Minibinder design against a Ferrimonas phasin

The target was a phasin protein from Ferrimonas.

Target sequence: MLNDMKQQFEDGLQRTIDNQVKLSEMNIKFATEAASRNSDYLTDIVKSSTEASKSLAECKTPMQLLDKQTELATELRTKAEAYVKANVDALTSFTQSLSDLSTAAWQVPAAPAAPRRKTKGAE

Starting binder sequence: SIAEIFQSFQFAILSSGLDSDEATEAYLKALKEVREEVEKDDDDDPESVFIKTLQLFKKFAKKQ

Folding the sequences together gives this model.
């Protein structure tokens, strides 16, 4: 009886610890991947801008300059749209993982089935 | 100097507070308006056009 309650408490504590560890791992993964995406995006922007800078220096007419800048801005817009989409997809996946963790936690007994004093007759 | 103007443009983008989508939209809008002006005036030089584009970008970046 006392050992059963002690075991149920230890099992609940272990599940709580496991869920906290998993949640921490999910947060770290999400943040790490977000930082990597941001770094890759900024690197790509710098590469595109550097290449454009060389092309801009070669322009002889205002129209050539405007055409090259329009190409750059259009390219940057496409990259920005892809970056936003990747961020949204990652957030959606992270939110789904949080939902899955929450659902699994509810399917585990949350508290020991400590007897409330339903045995009024025993007394 | 095109390089100096481009550097000023990059700084303006970074200091604007716009996210990537807002910044590229403001840039494209500025380019469209300068192109329309250039089509009406055939005596502009590339540096002058670039400076006008920067000025319009700054104006659009301050939108509410």
């Amino acid at each position: 009886m006392l050992n059963d309650m002690k075991q149920q408490f230890e099992d609940g504590l272990q599940r709580t610890i496991d869920n906290q560890v998993k949640l921490s791992e999910m947060n770290i993964k999400f943040a790490t991947e977000a930082a990597s995406r941001n770094s890759d995006y900024l690197t790509d922007i710098v590469k595109s801008s550097t290449e454009a800078s060389k092309s801009l220096a070669e322009c002889k007419t205002p129209m050539q300059l405007l055409d090259k800048q329009t190409e750059l801005a259009t390219e940057l817009r496409t990259k920005a749209e892809a970056y936003v989409k990747a961020n949204v997809d990652a957030l959606t996946s992270f939110t789904q993982s949080l939902s899955d963790l929450s659902t699994a936690a509810w399917q585990v007994p949350a508290a020991p089935a400590a007897p409330r004093r339903k045995t009024k007759g025993a007394e | 100097s095109i390089a100096e103007i481009f550097q000023s443009f990059q700084f303006a983008i970074l200091s604007s507070g716009l996210d990537s989508d807002e910044a590229t939209e403001a840039y494209l809008k500025a380019l469209k308006e300068v192109r329309e002006e250039v089509e009406k005036d055939d005596d502009d030089d590339p540096e002058s056009v670039f400076i006008k584009t920067l000025q319009l970008f700054k104006k659009f970046a301050k939108k509410q």

All structures and outcomes described here were computed, so they are plausible predictions that no experiment has checked.

The first design carried Phe50Met, in the binder's third helix, where phenylalanine had packed against the target's Leu65 and Gln69. It scored above the starting binder and became the parent. Methionine kept both contacts, and the binder's Ile2 gained one with target Leu65. A flexible hydrophobic side chain probably fitted this spot more easily than a rigid ring.

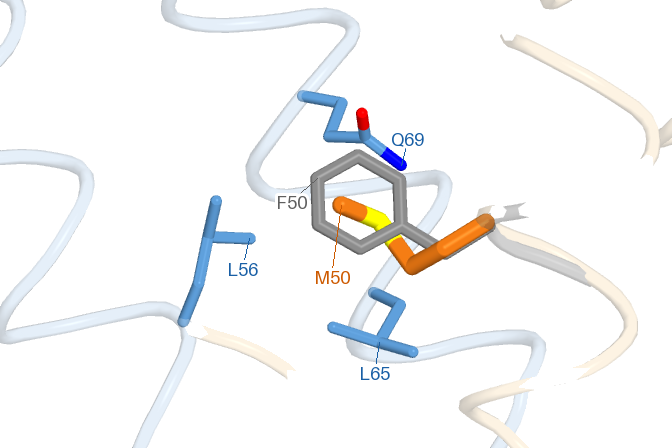
Phe50Met beside target Leu56, Leu65 and Gln69, with the old side chain in gray, the new one in orange and target residues in blue. Only one of the repeated predictions is pictured each time, with dashes for its possible hydrogen bonds; a bond that most other predictions lack is treated as absent in the text.

Phe6Leu + Tyr27Trp + Glu39Gln came next. In the first helix, Phe6 had rested on the target's Ser53, Leu56 and Leu72. In the second, Tyr27 had hydrogen-bonded to target Gln69 and packed on Ala73, while Glu39 grazed Met63. The design scored far below the parent, and the model could not place it reliably. Leucine may have underfilled the hydrophobic patch, and tryptophan lacks tyrosine's hydroxyl, but the effects could not be separated.

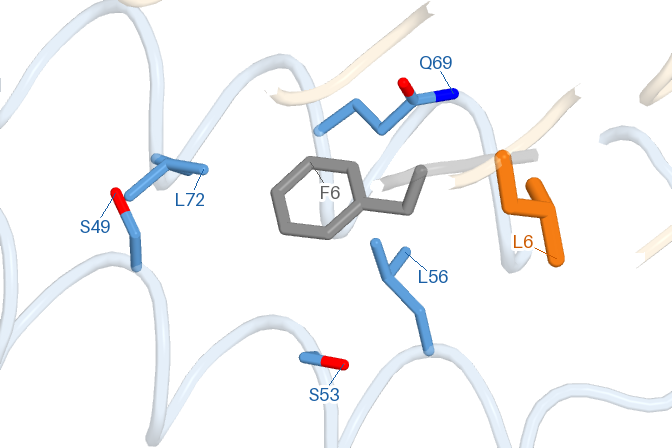
Phe6Leu, overlaid on the parent's pose, with target Ser53, Leu56 and Leu72.

Phe9Ser + Met50Tyr changed a first-helix residue that only brushed target Gln69, along with the methionine lying on target Leu65 and Gln69. The pair was predicted to diminish binding greatly, leaving no dependable pose. A ring at position 50 may again have fitted poorly, or serine may have weakened the binder's own hydrophobic packing.

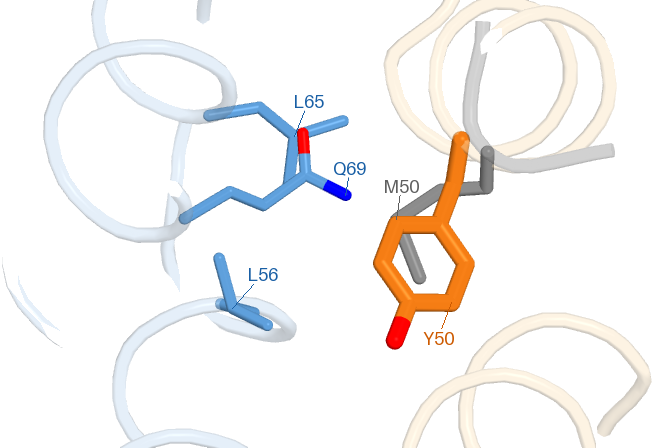
Met50Tyr with target Leu56, Leu65 and Gln69.

Thr24Gln + Leu31His altered the second helix, where Thr24 had touched the target's Leu76 and Arg77, and Leu31 its Gln69 and Thr70. This was a much poorer predicted binder, with an uncertain position on the target. Either a longer side chain at 24 or a polar ring at 31 could have kept the helices from lying close together.

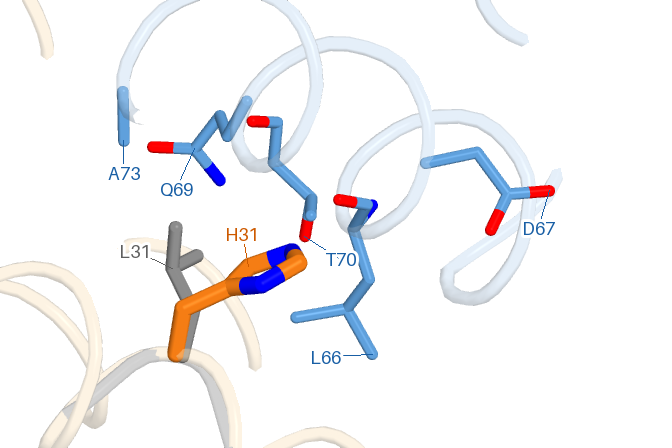
Leu31His, overlaid on the parent's pose, with target Leu66, Gln69, Thr70 and Ala73.

In Ser20Pro + Leu28Gly + Pro46Lys, the serine being replaced had hydrogen-bonded to target Tyr41 and touched Ala80. The leucine had packed on target Ala73 and Arg77, and the proline on Pro62. The design scored about level with the parent and was not kept. Pro20 lay against target Tyr41, Ala80 and Tyr83, Gly28 made no lasting contact, and Lys46 touched Leu65 and hydrogen-bonded to the backbone of Cys59. The binder's Gln10 and Tyr27 gained contacts with target Ser49 and Leu76, respectively, while its Ile2 lost Leu65 and its Leu31 lost Thr70. Gains and losses may have cancelled out.

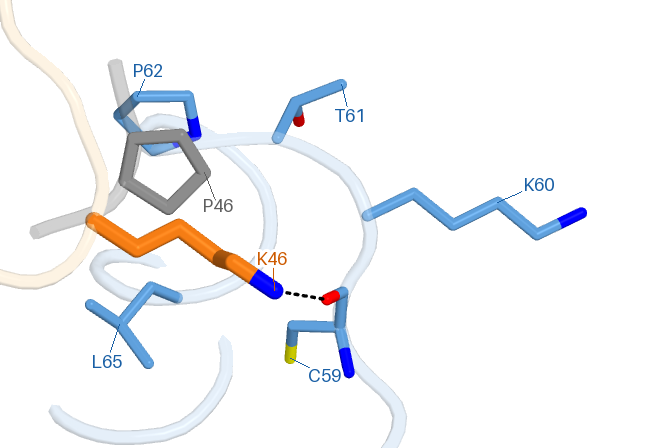
Pro46Lys with target Cys59, Pro62 and Leu65.

Phe9Trp enlarged the side chain that skimmed target Gln69. On its own, it was predicted to destabilize the complex. Tryptophan made no more contact than phenylalanine had, and the binder's Ile2 came away from target Leu65. The extra bulk may have nudged the first helix out of place.

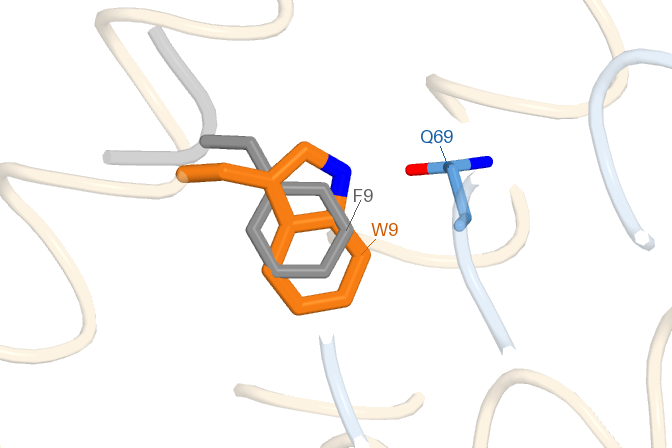
Phe9Trp with target Gln69.

Ser20Gly + Thr24Ala + Lys62Arg replaced the serine bonded to target Tyr41, the threonine on target Leu76 and Arg77, and a third-helix lysine with no stable target contact. The combination was predicted to boost binding and became the parent. Gly20 only grazed target Tyr41 and Ala80, Ala24 kept the contact with Arg77, and the binder's Arg62 stayed clear of the interface. Its Tyr27 now packed on target Gln69 as well as hydrogen-bonding to it. Smaller residues may have let the second helix settle closer, though no mutation could be credited alone. The hydrogen bond to Tyr41 appeared dispensable.

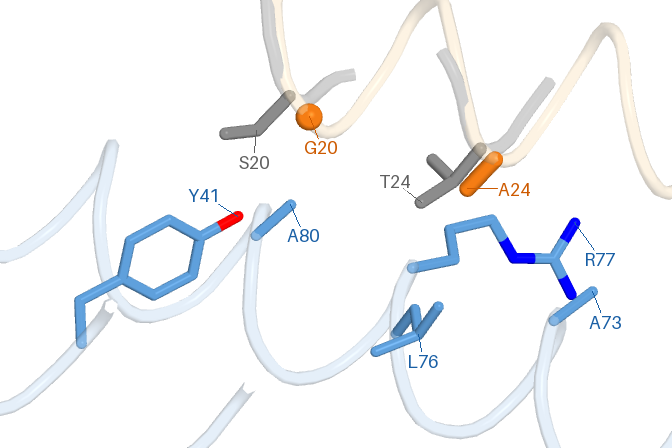
Thr24Ala and Ser20Gly with target Tyr41, Leu76, Arg77 and Ala80.

Phe9Leu + Glu25Asp shrank both the residue near target Gln69 and the acid that formed a salt bridge with target Arg77. Scoring above the parent, this design took its place. Leu9 still scarcely reached Gln69, Asp25 preserved the salt bridge, and the binder's Gln10 gained packing and a hydrogen bond with target Ser49. Less bulk at position 9 might have helped seat the first helix, consistent with the tryptophan result, but the shorter acid could also have contributed.

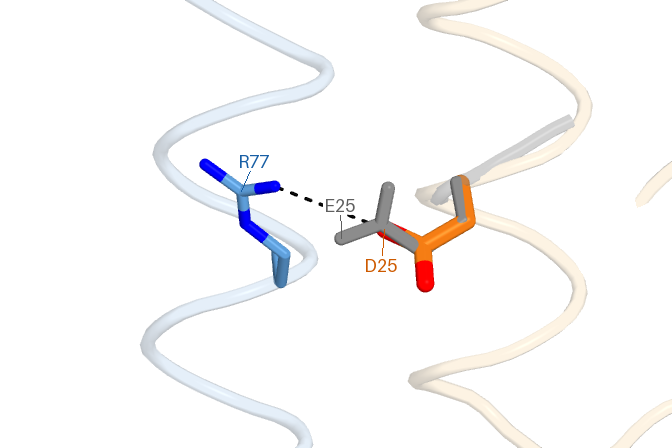
Glu25Asp with target Arg77.

Val34Thr + Asp45Thr + Val49Thr put threonine at three sites. The binder's Val34 had packed on target Leu66, its Val49 on Pro62 and Leu66, and its loop residue Asp45 had lightly touched Pro62. Predicted binding was essentially unchanged, and the parent stayed. The threonines kept those contacts, probably because threonine is shaped much like valine. The binder's Asp21 gained contacts with target Ala80 and the Glu81 backbone, but its Arg35 lost a hydrogen bond to Thr70, and its Val38 and Met50 lost their packing on Leu66 and Gln69, respectively.

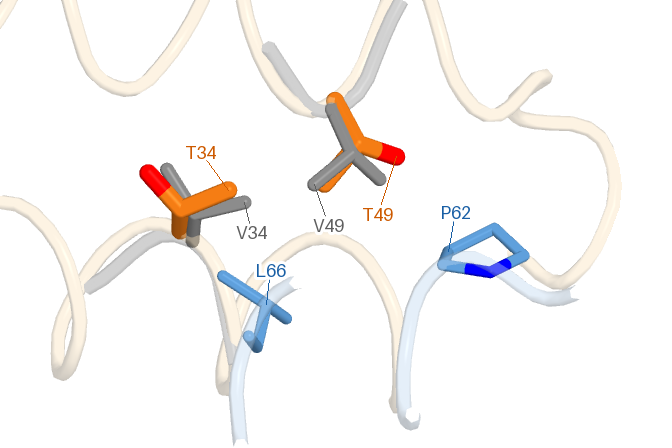
Val49Thr and Val34Thr with target Pro62 and Leu66.

Phe6Val + Gln10Gly + Leu31Phe changed the ring on target Ser53, Leu56 and Leu72, the glutamine bonded to target Ser49, and the leucine on target Gln69 and Thr70. The design fell far below the parent, with no convincing binding mode. Valine and glycine probably stripped the first helix of much of its grip, and phenylalanine may have crowded position 31.

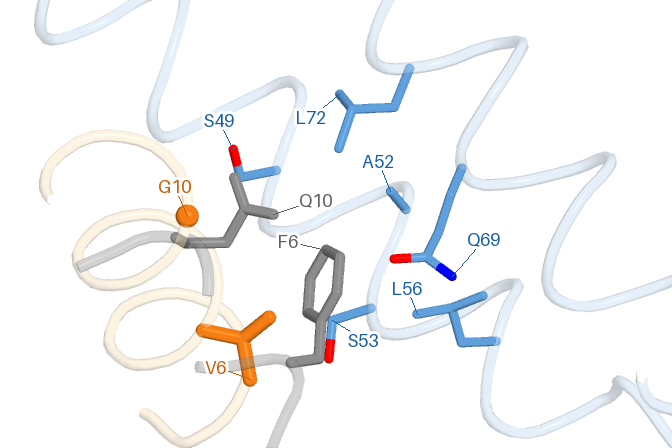
Phe6Val and Gln10Gly, overlaid on the parent's pose, with target Ser49, Ser53, Leu56 and Leu72.

Leu14Val + Leu31Asp + Val34Pro followed. The binder's Leu14 had just reached target Ile45, its Leu31 had lain on Gln69 and Thr70, and its Val34 on Leu66. These mutations were predicted to destabilize the complex severely, and no clear pose emerged. Burying a charge at 31 would be costly, and a proline in mid-helix would disrupt backbone hydrogen bonding, so either could have been responsible.

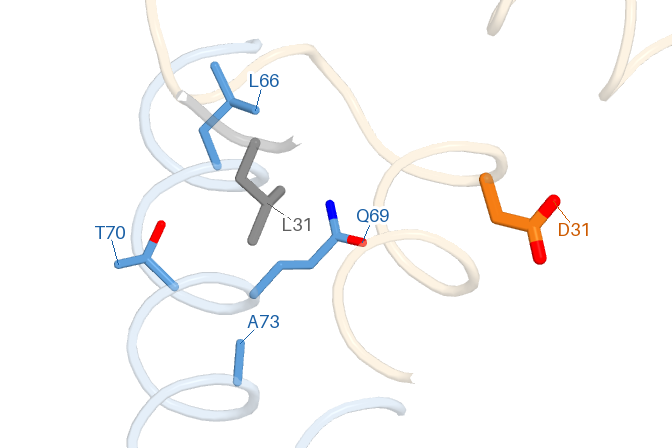
Leu31Asp, overlaid on the parent's pose, with target Leu66, Gln69, Thr70 and Ala73.

Arg35Glu + Val38Arg + Glu39Asp lay toward the end of the second helix. Arg35 had packed on the target's Met63 and Leu66, formed a salt bridge with Asp67 and hydrogen-bonded to Thr70. Val38 had touched target Leu66, and Glu39 had brushed Met63. The result was a far poorer predicted binder whose placement was unresolved. Glutamate at 35 would be expected to repel Asp67, and arginine at 38 would bring a large charged group to a hydrophobic contact.

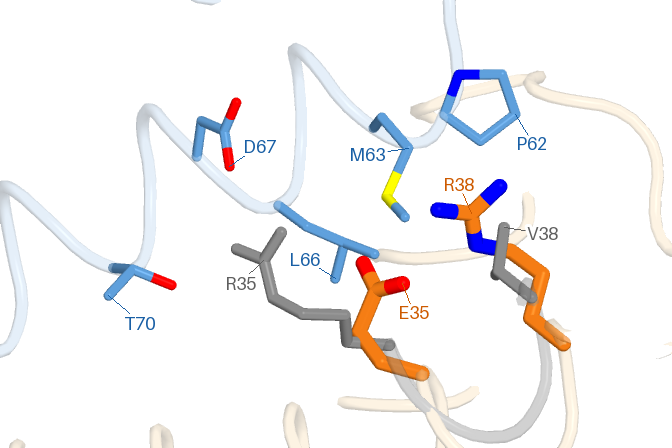
Arg35Glu and Val38Arg, overlaid on the parent's pose, with target Met63, Leu66, Asp67 and Thr70.

Pro46Leu replaced the proline at the start of the third helix, which had packed on target Pro62 and Leu65. It scored on a par with the parent and was not adopted. Leucine kept those contacts and added target Lys60 and Thr61. The binder's Val38 reached target Pro62, but its Ile2 lost Leu65. This position seemed to have room for a larger residue without benefiting from it.

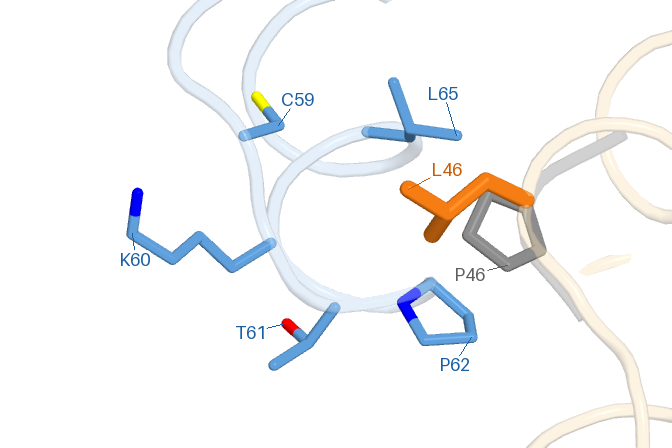
Pro46Leu with target Lys60, Thr61, Pro62 and Leu65.

Val49Thr + Thr53Val exchanged two third-helix residues, the valine on target Pro62 and Leu66 and a threonine at the fringe of target Leu66 and Gln69. The swap was predicted to diminish binding sharply, and the model found no trustworthy pose. Since Val49Thr had been tolerated in an earlier combination, suspicion fell on Thr53Val or on the pairing. The slight target contacts of Thr53 did not explain so large an effect.

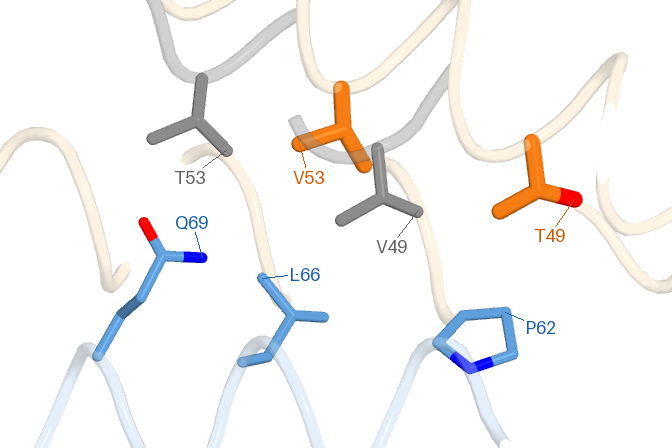
Val49Thr and Thr53Val, overlaid on the parent's pose, with target Pro62, Leu66 and Gln69.

Leu9Val + Leu28Tyr + Arg35Ala changed the leucine near target Gln69, the leucine on target Ala73, and the arginine spanning target Met63, Leu66, Asp67 and Thr70. It scored far below the parent and could not be positioned with confidence. Alanine could supply neither the salt bridge nor the side-chain hydrogen bond of arginine, a plausible cause, although tyrosine at 28 or valine at 9 may have shared the blame.

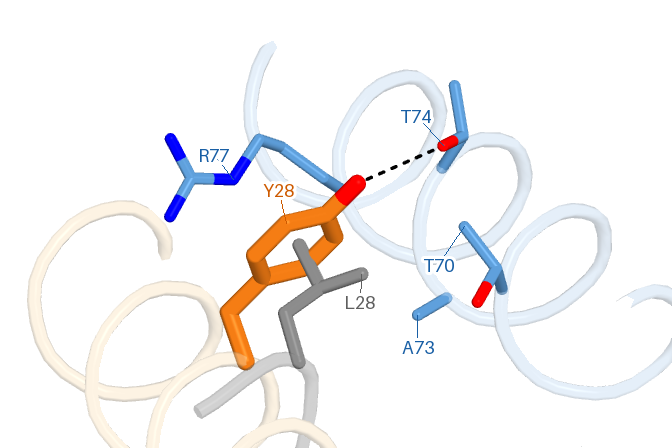
Leu28Tyr with target Thr70, Ala73, Thr74 and Arg77.

Val34Thr was then tested alone, at the second-helix site against target Leu66. It left the predicted stability of the complex about the same, and the parent was retained. Threonine kept the contact, while the binder's Val38 lost its own with Leu66, as in the triple-threonine design. Matching valine's shape seemed sufficient here.

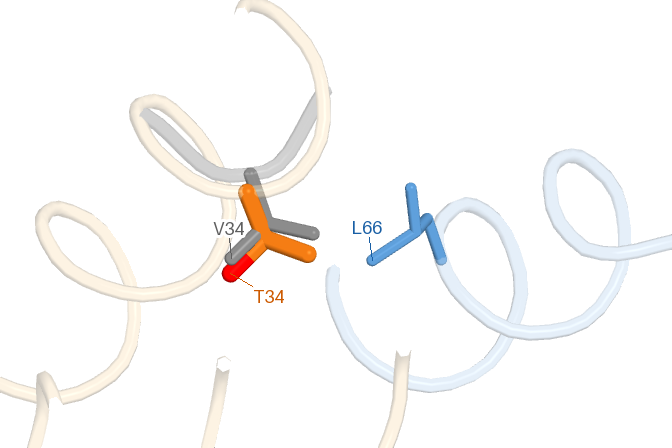
Val34Thr with target Leu66.

Ala3Pro changed a residue near the binder's N-terminus that had no persistent contact with the target. The design was neither a better nor a poorer predicted binder, and was not kept. Proline also stayed off the interface, and was probably tolerated because the first turn of a helix accommodates it well.

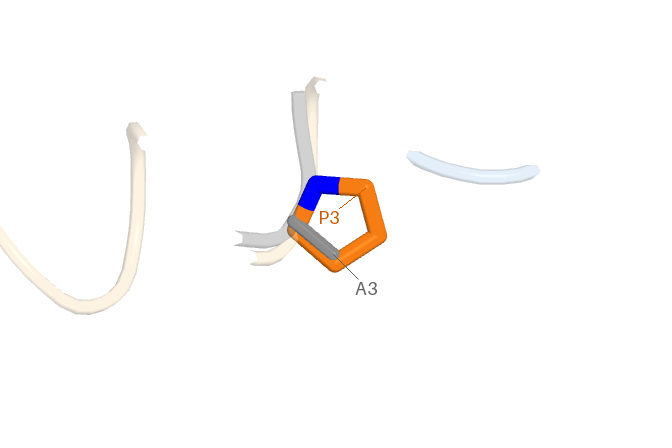
Ala3Pro, with no target residue near enough to be drawn.

The best design overall carried Phe9Leu + Ser20Gly + Thr24Ala + Glu25Asp + Phe50Met + Lys62Arg. It scored far above the starting binder, with a confidently predicted interface.

Final binder sequence: SIAEIFQSLQFAILSSGLDGDEAADAYLKALKEVREEVEKDDDDDPESVMIKTLQLFKKFARKQ

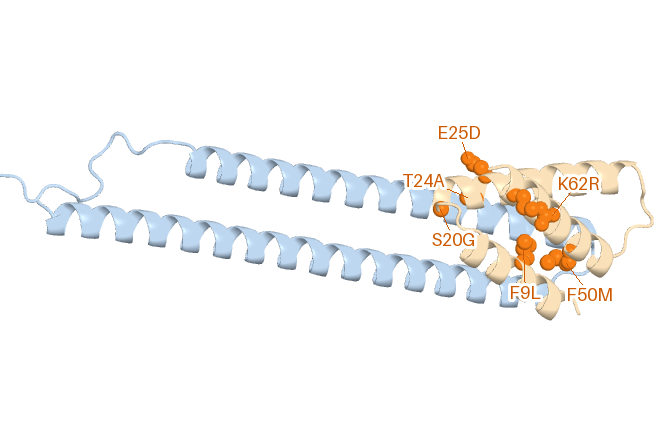
The final complex, with the target in pale blue, the binder in pale orange and side chains that differ from the start as orange spheres.

Taken together, the predictions favored hydrophobic coverage of the target's helices, supported by a few polar contacts. On the binder's first helix, that meant Phe6 on target Leu56 and Leu72, Gln10 bonding to Ser49, and leucine rather than a large ring at position 9. On the second, it meant small residues at 20 and 24, an acid at 25 facing target Arg77, Tyr27 and Leu31 on target Gln69, and Arg35 paired with target Asp67. Compact side chains at binder positions 34, 38 and 49 covered target Leu66, and flexible Met50 suited target Leu65 and Gln69. Binder positions 3 and 46 were permissive, and threonine was acceptable at 34.

The predictions argued against tryptophan at binder position 9, rings at 50, and probably proline in mid-helix or charge in the hydrophobic contacts. Every design that replaced the binder's Phe6, Tyr27, Leu31, Arg35, Val38 or Thr53 scored far below its parent. Those mutations always came with others, so the predictions favored keeping these residues without establishing that each was essential.